Engineer: The target is an alphaproteobacterial methylated-DNA--[protein]-cysteine S-methyltransferase, or possibly one domain of it: MKKLNGTKFQISVWKEIKKIPRGQTKTYKDIAVALKKPKSSRAVANACGKNPLLIEIPCHRVIRSDGKLGGYSGKGGMKQKRKLLKEEGAL

The starting binder is this nanobody: QLQLVESGGGLVQPGGSLRLSCEASGSDYDIFAAAWYRQAPGKQRELVAWILNLGLTDYADSVKGRFTISRDNAKNTVYLQMNSLRPEDTAIYYCAANIREDSVYKRHWGKGTPVTVSS

Predicted starting complex, target first:
């Protein structure tokens, strides 16, 4: 695995996201709860935006609990996030 | 047990209309996304339309302008209004929904409802 540069919190977020299988999604709150920091959903979303390895760490599989997809830091933004999720059957 | 139940299919003449329904039976479900797919004989299943929880929609180019997906959250039901039907719309139509289980959304499928467009 390539070396991950980031804060301890950012690295913990990326490791949790890496566990999400193709075809499934979790919410930012789900990740925050898994890290035992249930009020940190916005911080989780910010860490997703700083994801250094978009292929290896599938941040497109993390969505908002309010029904919105949330952002995507990869080229193409939310349109690309939708495309990836549709191709995986996660939408 | 969760079931997605499609209805509204059948035989219709070209230019006609059908409204498909897909109901998630049982208790209230947290549905992030729903979609209609179709599969014609000898062809791969293709996405027809999908809708997110907040009403954002998208369509396959082949049906854009003729089909409308919608949802009624009070009834846990997703609809596909199909207008200006053509023989090439003949297929088995499948409902799919991404439903919350534990801490993840997973895809569920209905058994399908056949649609035949023929004179």
């Amino acid at each position: 695995m390539k070396k991950l540069n980031g804060t301890k919190f950012q690295i913990s977020v990326w490791k949790e996201i890496k566990k999400i299988p193709r075809g499934q999604t979790k919410t930012y709150k789900d990740i925050a709860v898994a890290l035992k920091k249930p009020k940190s959903s916005r911080a989780v979303a910010n860490a997703c935006g700083k994801n250094p390895l978009l292929i290896e760490i599938p941040c497109h599989r993390v969505i908002r609990s309010d029904g919105k997809l949330g952002g995507y830091s990869g080229k193409g933004g939310m349109k690309q996030k939708r495309k990836l999720l549709k191709e995986e059957g996660a939408l | 047990q969760l079931q997605l139940v499609e209805s509204g299919g059948g035989l219709v003449q070209p230019g006609g209309s059908l409204r498909l329904s897909c109901e998630a039976s049982g208790s209230d479900y947290d549905i992030f996304a729903a979609a209609w797919y179709r599969q014609a004989p000898g062809k791969q299943r293709e996405l027809v339309a999908w809708i997110l929880n907040l009403g954002l929609t998208d369509y396959a180019d082949s049906v854009k302008g003729r089909f409308t997906i919608s949802r009624d959250n009070a009834k846990n039901t997703v609809y596909l209004q199909m207008n200006s039907l053509r023989p090439e719309d003949t297929a088995i139509y499948y409902c799919a929904a991404n439903i919350r289980e534990d801490s993840v959304y997973k895809r569920h499928w209905g058994k399908g409802t056949p649609v035949t467009v023929s004179s």

Where does it sit?

Analyst: In CDR1, binder F32 rests against target I63, G67, L69 and L91, and binder A33 also meets L91. CDR2 covers target G67 to L69 and the basic helix residues R82 and K86. CDR3 runs along target Q24 to K26, reaches D30, and holds the end of the target chain, G89 to L91. Numbering is sequential along each chain and follows no antibody scheme. All the structures and binding outcomes here are computed, not measured.

Engineer: In the first round, does R100H impair binding?

Analyst: Yes, predicted binding is severely impaired. Binder R100 in CDR3 forms a salt bridge with target D30, and with histidine there is no reliable placement of the nanobody. A shorter, mostly neutral side chain probably cannot replace that charge pair.

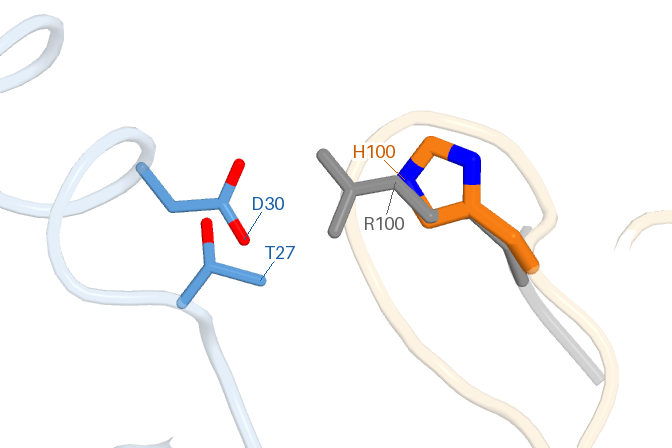
R100H is overlaid on the earlier pose near target T27 and D30, with the old side chain gray, the new one orange and target residues blue. Dashes in these pictures mark polar contacts in a single prediction; the text counts only contacts that most of the models share.

Engineer: Does V104Q make it bind better?

Analyst: No, it is predicted to bind far worse. Binder V104 lies against target Q24 and K26, whereas the glutamine variant's position is uncertain. Compact, nonpolar valine may suit the carbon stems of those side chains better.

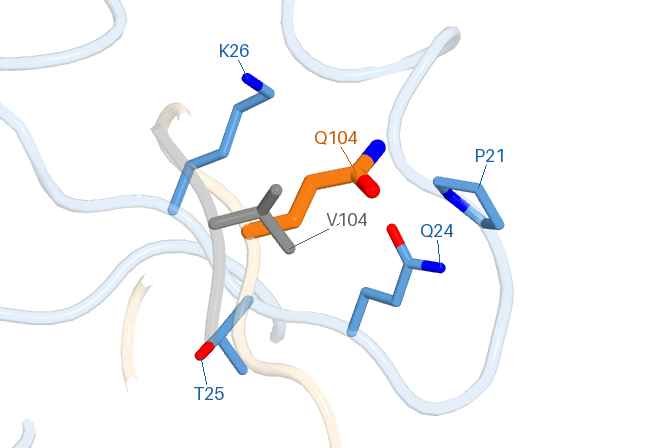
V104Q is overlaid on the earlier pose beside target P21, Q24, T25 and K26.

Engineer: Would the L56E variant bind less well than the starting design?

Analyst: No, it is expected to bind better, and it becomes the current lead. Binder L56 in CDR2 simply leans on target R82, while glutamate forms a salt bridge with it. The charge match seems to outweigh a lost hydrogen bond between binder S103 and target K26.

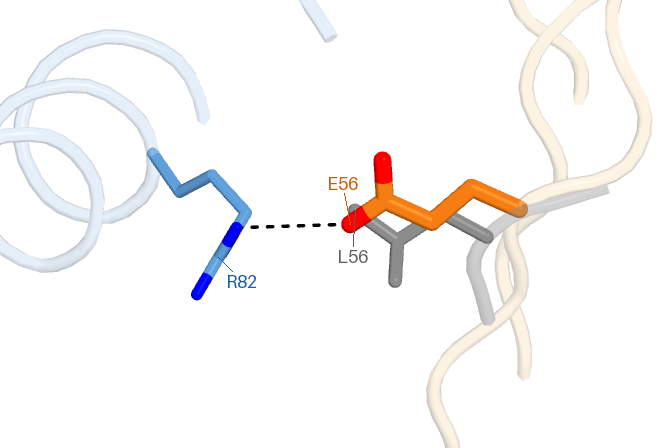
L56E is shown with target R82.

Engineer: Does adding W50L impair binding?

Analyst: No, it improves predicted binding and joins L56E in the current lead. Before this mutation, binder W50 touches target R82 and L91; leucine touches K86 instead. Binder S103 also regains its hydrogen bond to target K26 and contacts D30. The smaller side chain may let the surfaces settle together more easily.

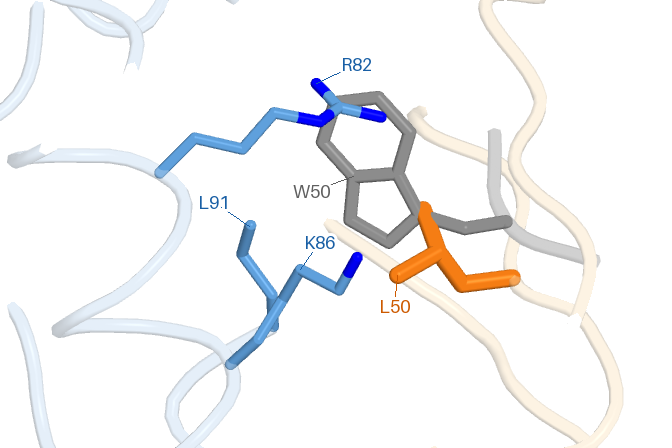
W50L is shown with target R82, K86 and L91.

Engineer: Quick question: does Y105L improve binding?

Analyst: No, modelled binding falls sharply. Binder Y105 pairs backbone to backbone with target T25 and rests on I63, while the leucine variant has no dependable pose. Leucine offers the same backbone, so the ring may be what steadies this stretch of CDR3.

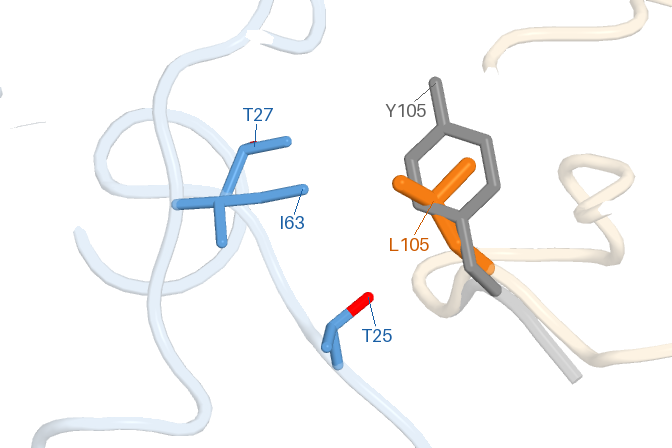
Y105L is shown with target T25, T27 and I63.

Engineer: Would A33K bind less well than the current lead?

Analyst: Yes, far less well in the prediction. Binder A33 sits against target L91, and with lysine the complex cannot be placed with confidence. A long, charged side chain probably fits poorly in this small nonpolar space.

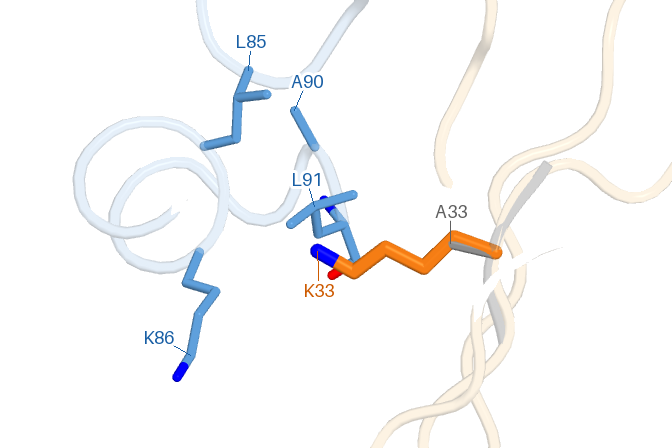
A33K is overlaid on the earlier pose near target L85, K86, A90 and L91.

Engineer: Does N98G impair binding?

Analyst: Yes, the predicted loss is large. Binder N98 in CDR3 hydrogen-bonds to the backbone of target G89 and A90 and nestles against A90 and L91. Glycine has no side chain to do that work, which may be why no trustworthy pose emerges.

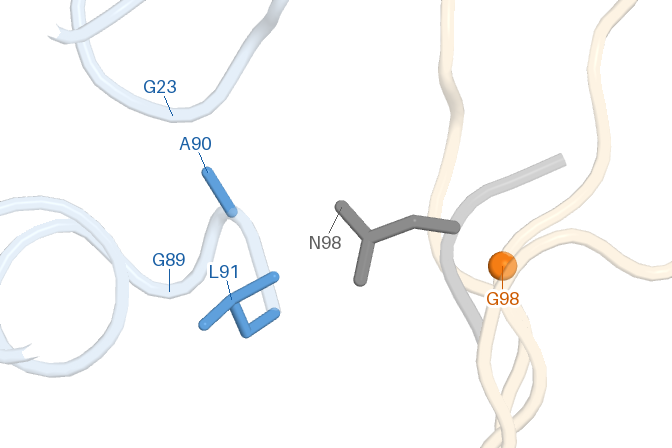
N98G is shown with target G23, G89, A90 and L91.

Engineer: Does L54D strengthen binding?

Analyst: No, it is predicted to bind worse. Binder L54 covers target G67 and K68, but aspartate only grazes them, and binder S103 loses contact with target D30. The nearby lysine apparently does not make an acid a good substitute for leucine's nonpolar surface.

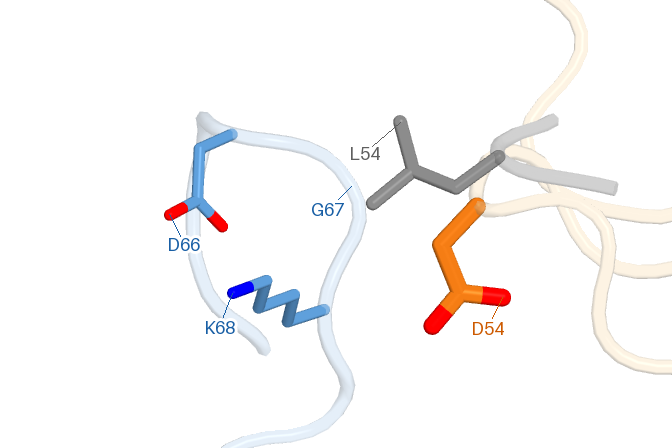
L54D is shown with target D66, G67 and K68.

Engineer: Would L50K bind less well than the current lead?

Analyst: Yes, it is expected to bind far less well. Binder L50 contacts target K86, whereas lysine finds no lasting partner and the nanobody shifts. Binder F32 trades target L69 and L91 for T27 and S65, and binder A33 leaves L91. Repulsion from target R82 and K86 is a plausible cause.

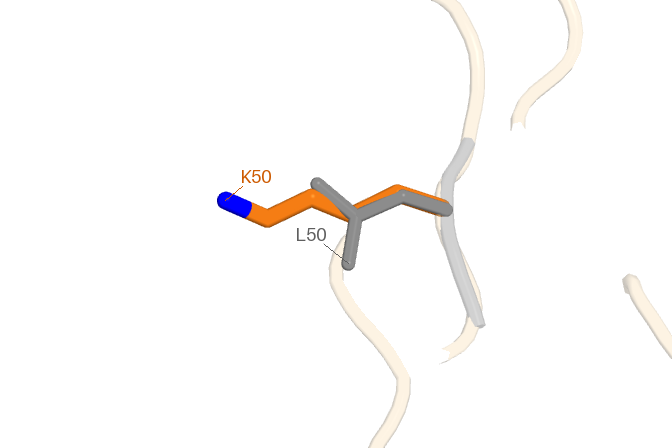
L50K is shown with the old binder laid onto the new pose and no target residue near enough to draw.

Engineer: Does the pair N53A/T57A impair binding?

Analyst: No, predicted binding improves, and both mutations enter the current lead. Binder position 53 only brushes target G67 before and after, and position 57 gives up a faint contact with target R82. Elsewhere, binder F32 gains target K68 and binder L52 gains target L91, while binder S103 loses target D30. The mutated residues' own contacts don't explain the gain, and neither can be credited alone.

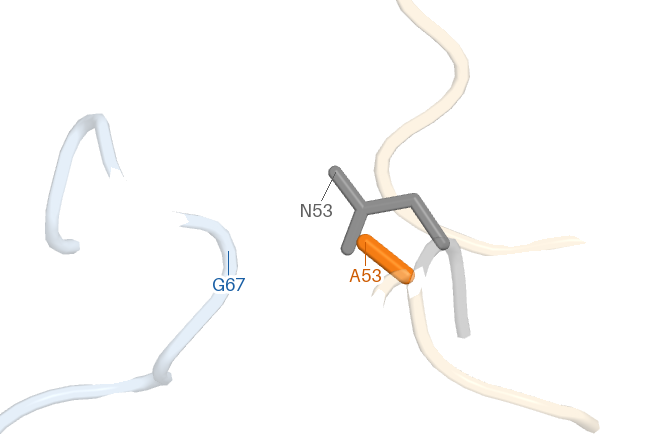
N53A is shown with target G67.

Engineer: Does L54N/N98V make it bind better?

Analyst: No, computed binding is worse. Binder N54 stays against target G67 and K68 and adds a backbone hydrogen bond with G67. Binder V98 touches target L91 but lacks asparagine's bonds to G89 and A90. Binder A33, L50 and L52 lose contacts, while Y37 and L47 gain some. The missing bonds may be the cost, though this round cannot separate the mutations.

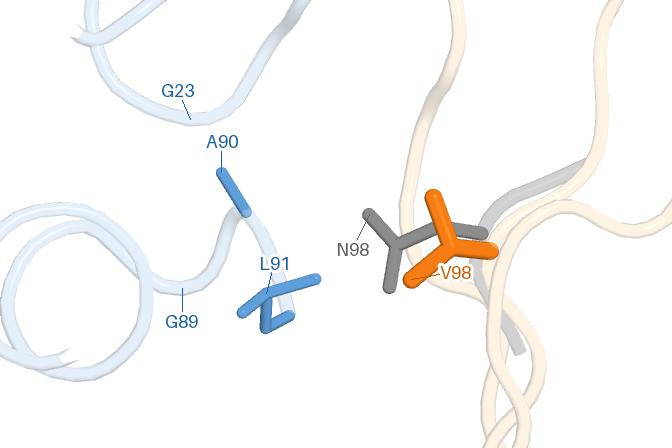
N98V is shown with target G23, G89, A90 and L91.

Engineer: Would L54D/V104L bind less well than the current lead?

Analyst: Yes, less well by prediction. Binder D54 now keeps its contact with target G67 and K68 and even forms a salt bridge to K68, while binder L104 meets target Q24 and K26 as valine does. These contacts don't account for the decline, but they show that a new salt bridge need not mean a better design.

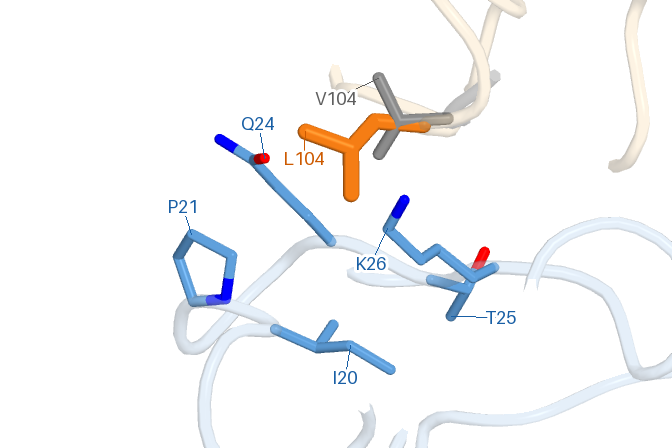
V104L is shown with target I20, P21, Q24, T25 and K26.

Engineer: Does F32W/L54D impair binding?

Analyst: Yes, modelled binding is badly impaired. Binder W32 keeps most of phenylalanine's partners, swaps target K68 for T25, and hydrogen-bonds to the G67 backbone. Binder D54 retains only target K68, and binder A33, L50 and E56 lose packing against target L91, K86 and R82, respectively. Together the mutations seem to unsettle their neighbours.

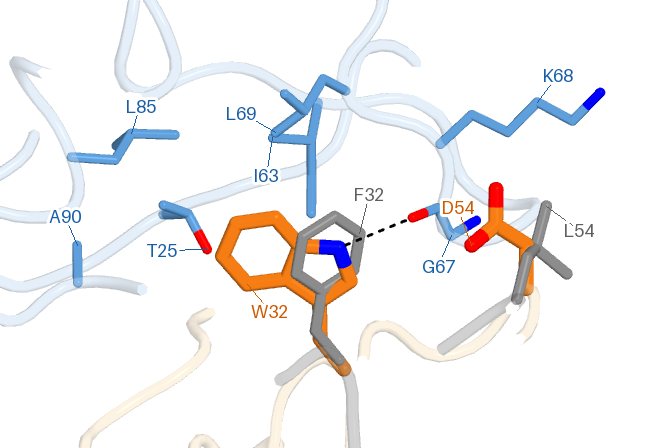
F32W/L54D is shown with target residues including T25, I63, G67, K68 and L69.

Engineer: Quick question: does F32N/N98R improve binding?

Analyst: No, it is predicted to bind far worse. Binder N32 exchanges all of phenylalanine's packing for a hydrogen bond to the backbone of target R64. Binder R98 touches target I63 and L91 and bonds to the backbone of G67 instead of G89 and A90. The nanobody moves, with new CDR2 contacts at target D66 to K68, perhaps because two anchors change at once.

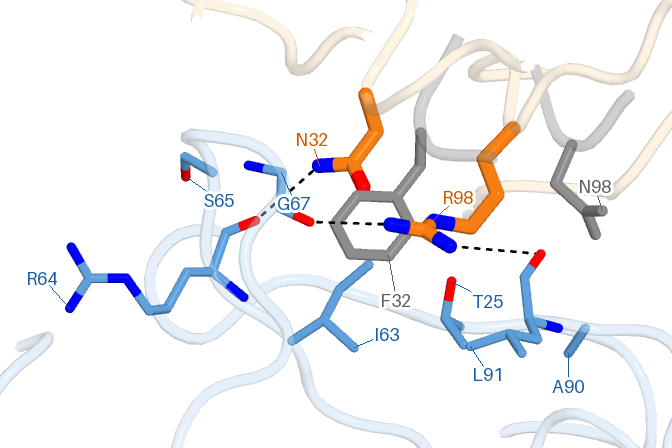
F32N/N98R is shown with target residues including I63, R64, G67, A90 and L91.

Engineer: Would R107F bind less well than the current lead?

Analyst: Yes, far less well as modelled. Binder R107 hydrogen-bonds to the backbone of target G89 and L91. Phenylalanine lies against both but cannot donate those bonds, and binder A33 and L52 also lose target L91. The exposed oxygens at the target's chain end probably favor a positively charged donor.

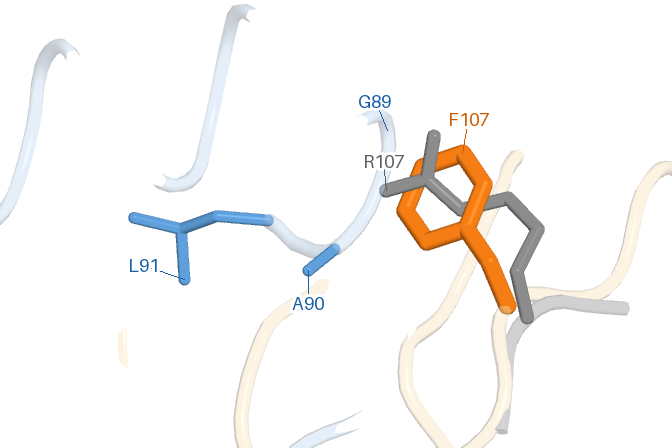
R107F is shown with target G89, A90 and L91.

Engineer: Does F32W alone impair binding?

Analyst: Yes, predicted binding is impaired, though less than when L54D accompanies it. Binder W32 keeps target I63, G67, K68, L69 and L91 and adds a hydrogen bond to the R64 backbone. The contacts give no clear reason for the loss; the larger ring may simply fit less comfortably.

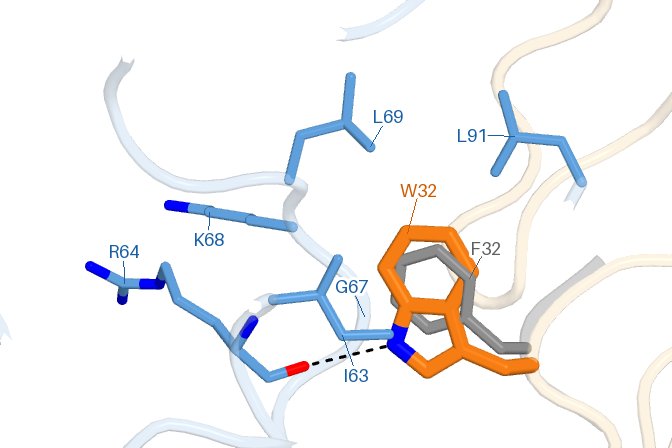
F32W is shown with target I63, R64, G67, K68, L69 and L91.

Engineer: Does N98L make it bind better?

Analyst: No, computed binding is far worse. Binder L98 still touches target A90 and L91, but the hydrogen bonds to G89 and A90 disappear, and binder A33, L52 and E56 lose packing. Leucine is close to asparagine in size, which suggests that the polar amide is what matters.

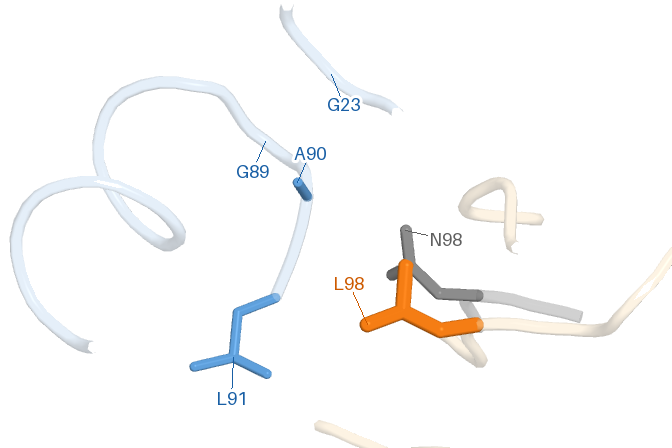
N98L is shown with target G23, G89, A90 and L91.

Engineer: Would V104L/R107Y bind less well than the current lead?

Analyst: Yes, it is expected to bind much less well. Binder L104 keeps target Q24 and K26. Binder Y107 lies along target G89 to L91 and preserves the hydrogen bond to L91, but not the one to G89. Binder A33, L52 and E56 again lose packing. Losing arginine may be the larger problem, given R107F, but neither mutation is tested alone.

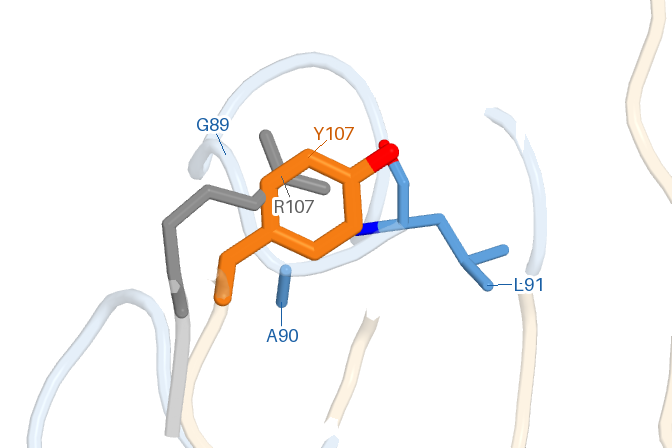
R107Y is shown with target G89, A90 and L91.

Engineer: Does D58W/Y105F impair binding?

Analyst: Yes, predicted binding drops steeply. In the current lead, binder D58 forms salt bridges with target R82 and K86, whereas tryptophan hardly reaches K86. Binder F105 keeps tyrosine's backbone bond to target T25 and its contact with I63. Binder L52, L54 and E56 also lose packing. The vanished salt bridges are the likelier cause, although this round doesn't isolate them.

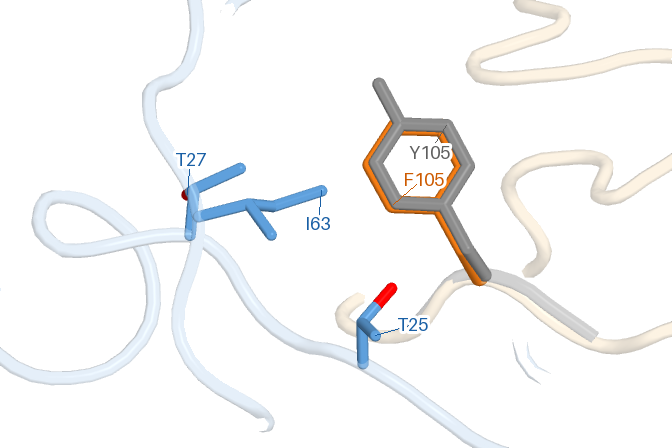
Y105F is shown with target T25, T27 and I63.

Engineer: Which design comes out best overall?

Analyst: The W50L/N53A/L56E/T57A variant, which has a confidently modelled interface and is predicted to bind far better than the start. Its sequence is: QLQLVESGGGLVQPGGSLRLSCEASGSDYDIFAAAWYRQAPGKQRELVALILALGEADYADSVKGRFTISRDNAKNTVYLQMNSLRPEDTAIYYCAANIREDSVYKRHWGKGTPVTVSS

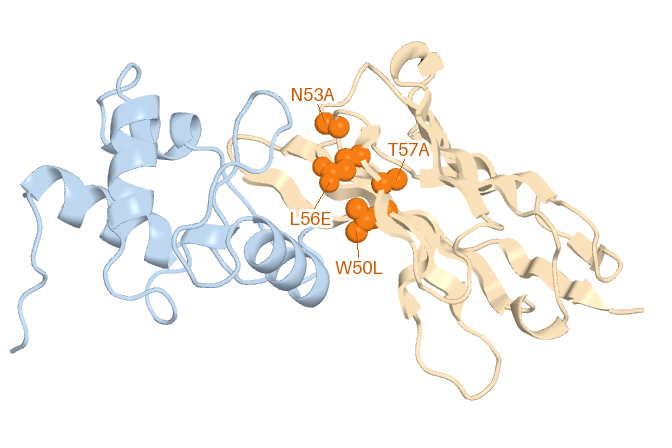
The whole final complex is shown with the target pale blue, the binder pale orange and the side chains that differ from the start as orange spheres.

Engineer: So what does this target want from a binder?

Analyst: The predictions favor matched charges, with binder E56 and D58 facing target R82 and K86, and binder R100 facing target D30. They favor hydrogen-bond donors, binder N98 and R107, against the backbone of target G89 to L91.

Around these, they favor nonpolar side chains of suitable size. Binder F32 covers the target's I63, L69 and L91 patch, with little A33 beside it. Leucines suit binder positions 50 and 54, while compact V104 and an aromatic residue at 105 line the target's Q24 to K26 stretch. Alanines at binder 53 and 57 are favored as a pair.

The predictions argue against lysine at binder 33 or 50, aspartate at 54, tryptophan at 32 or 50, and trading the polar groups at 98 or 107 for hydrophobic contact alone.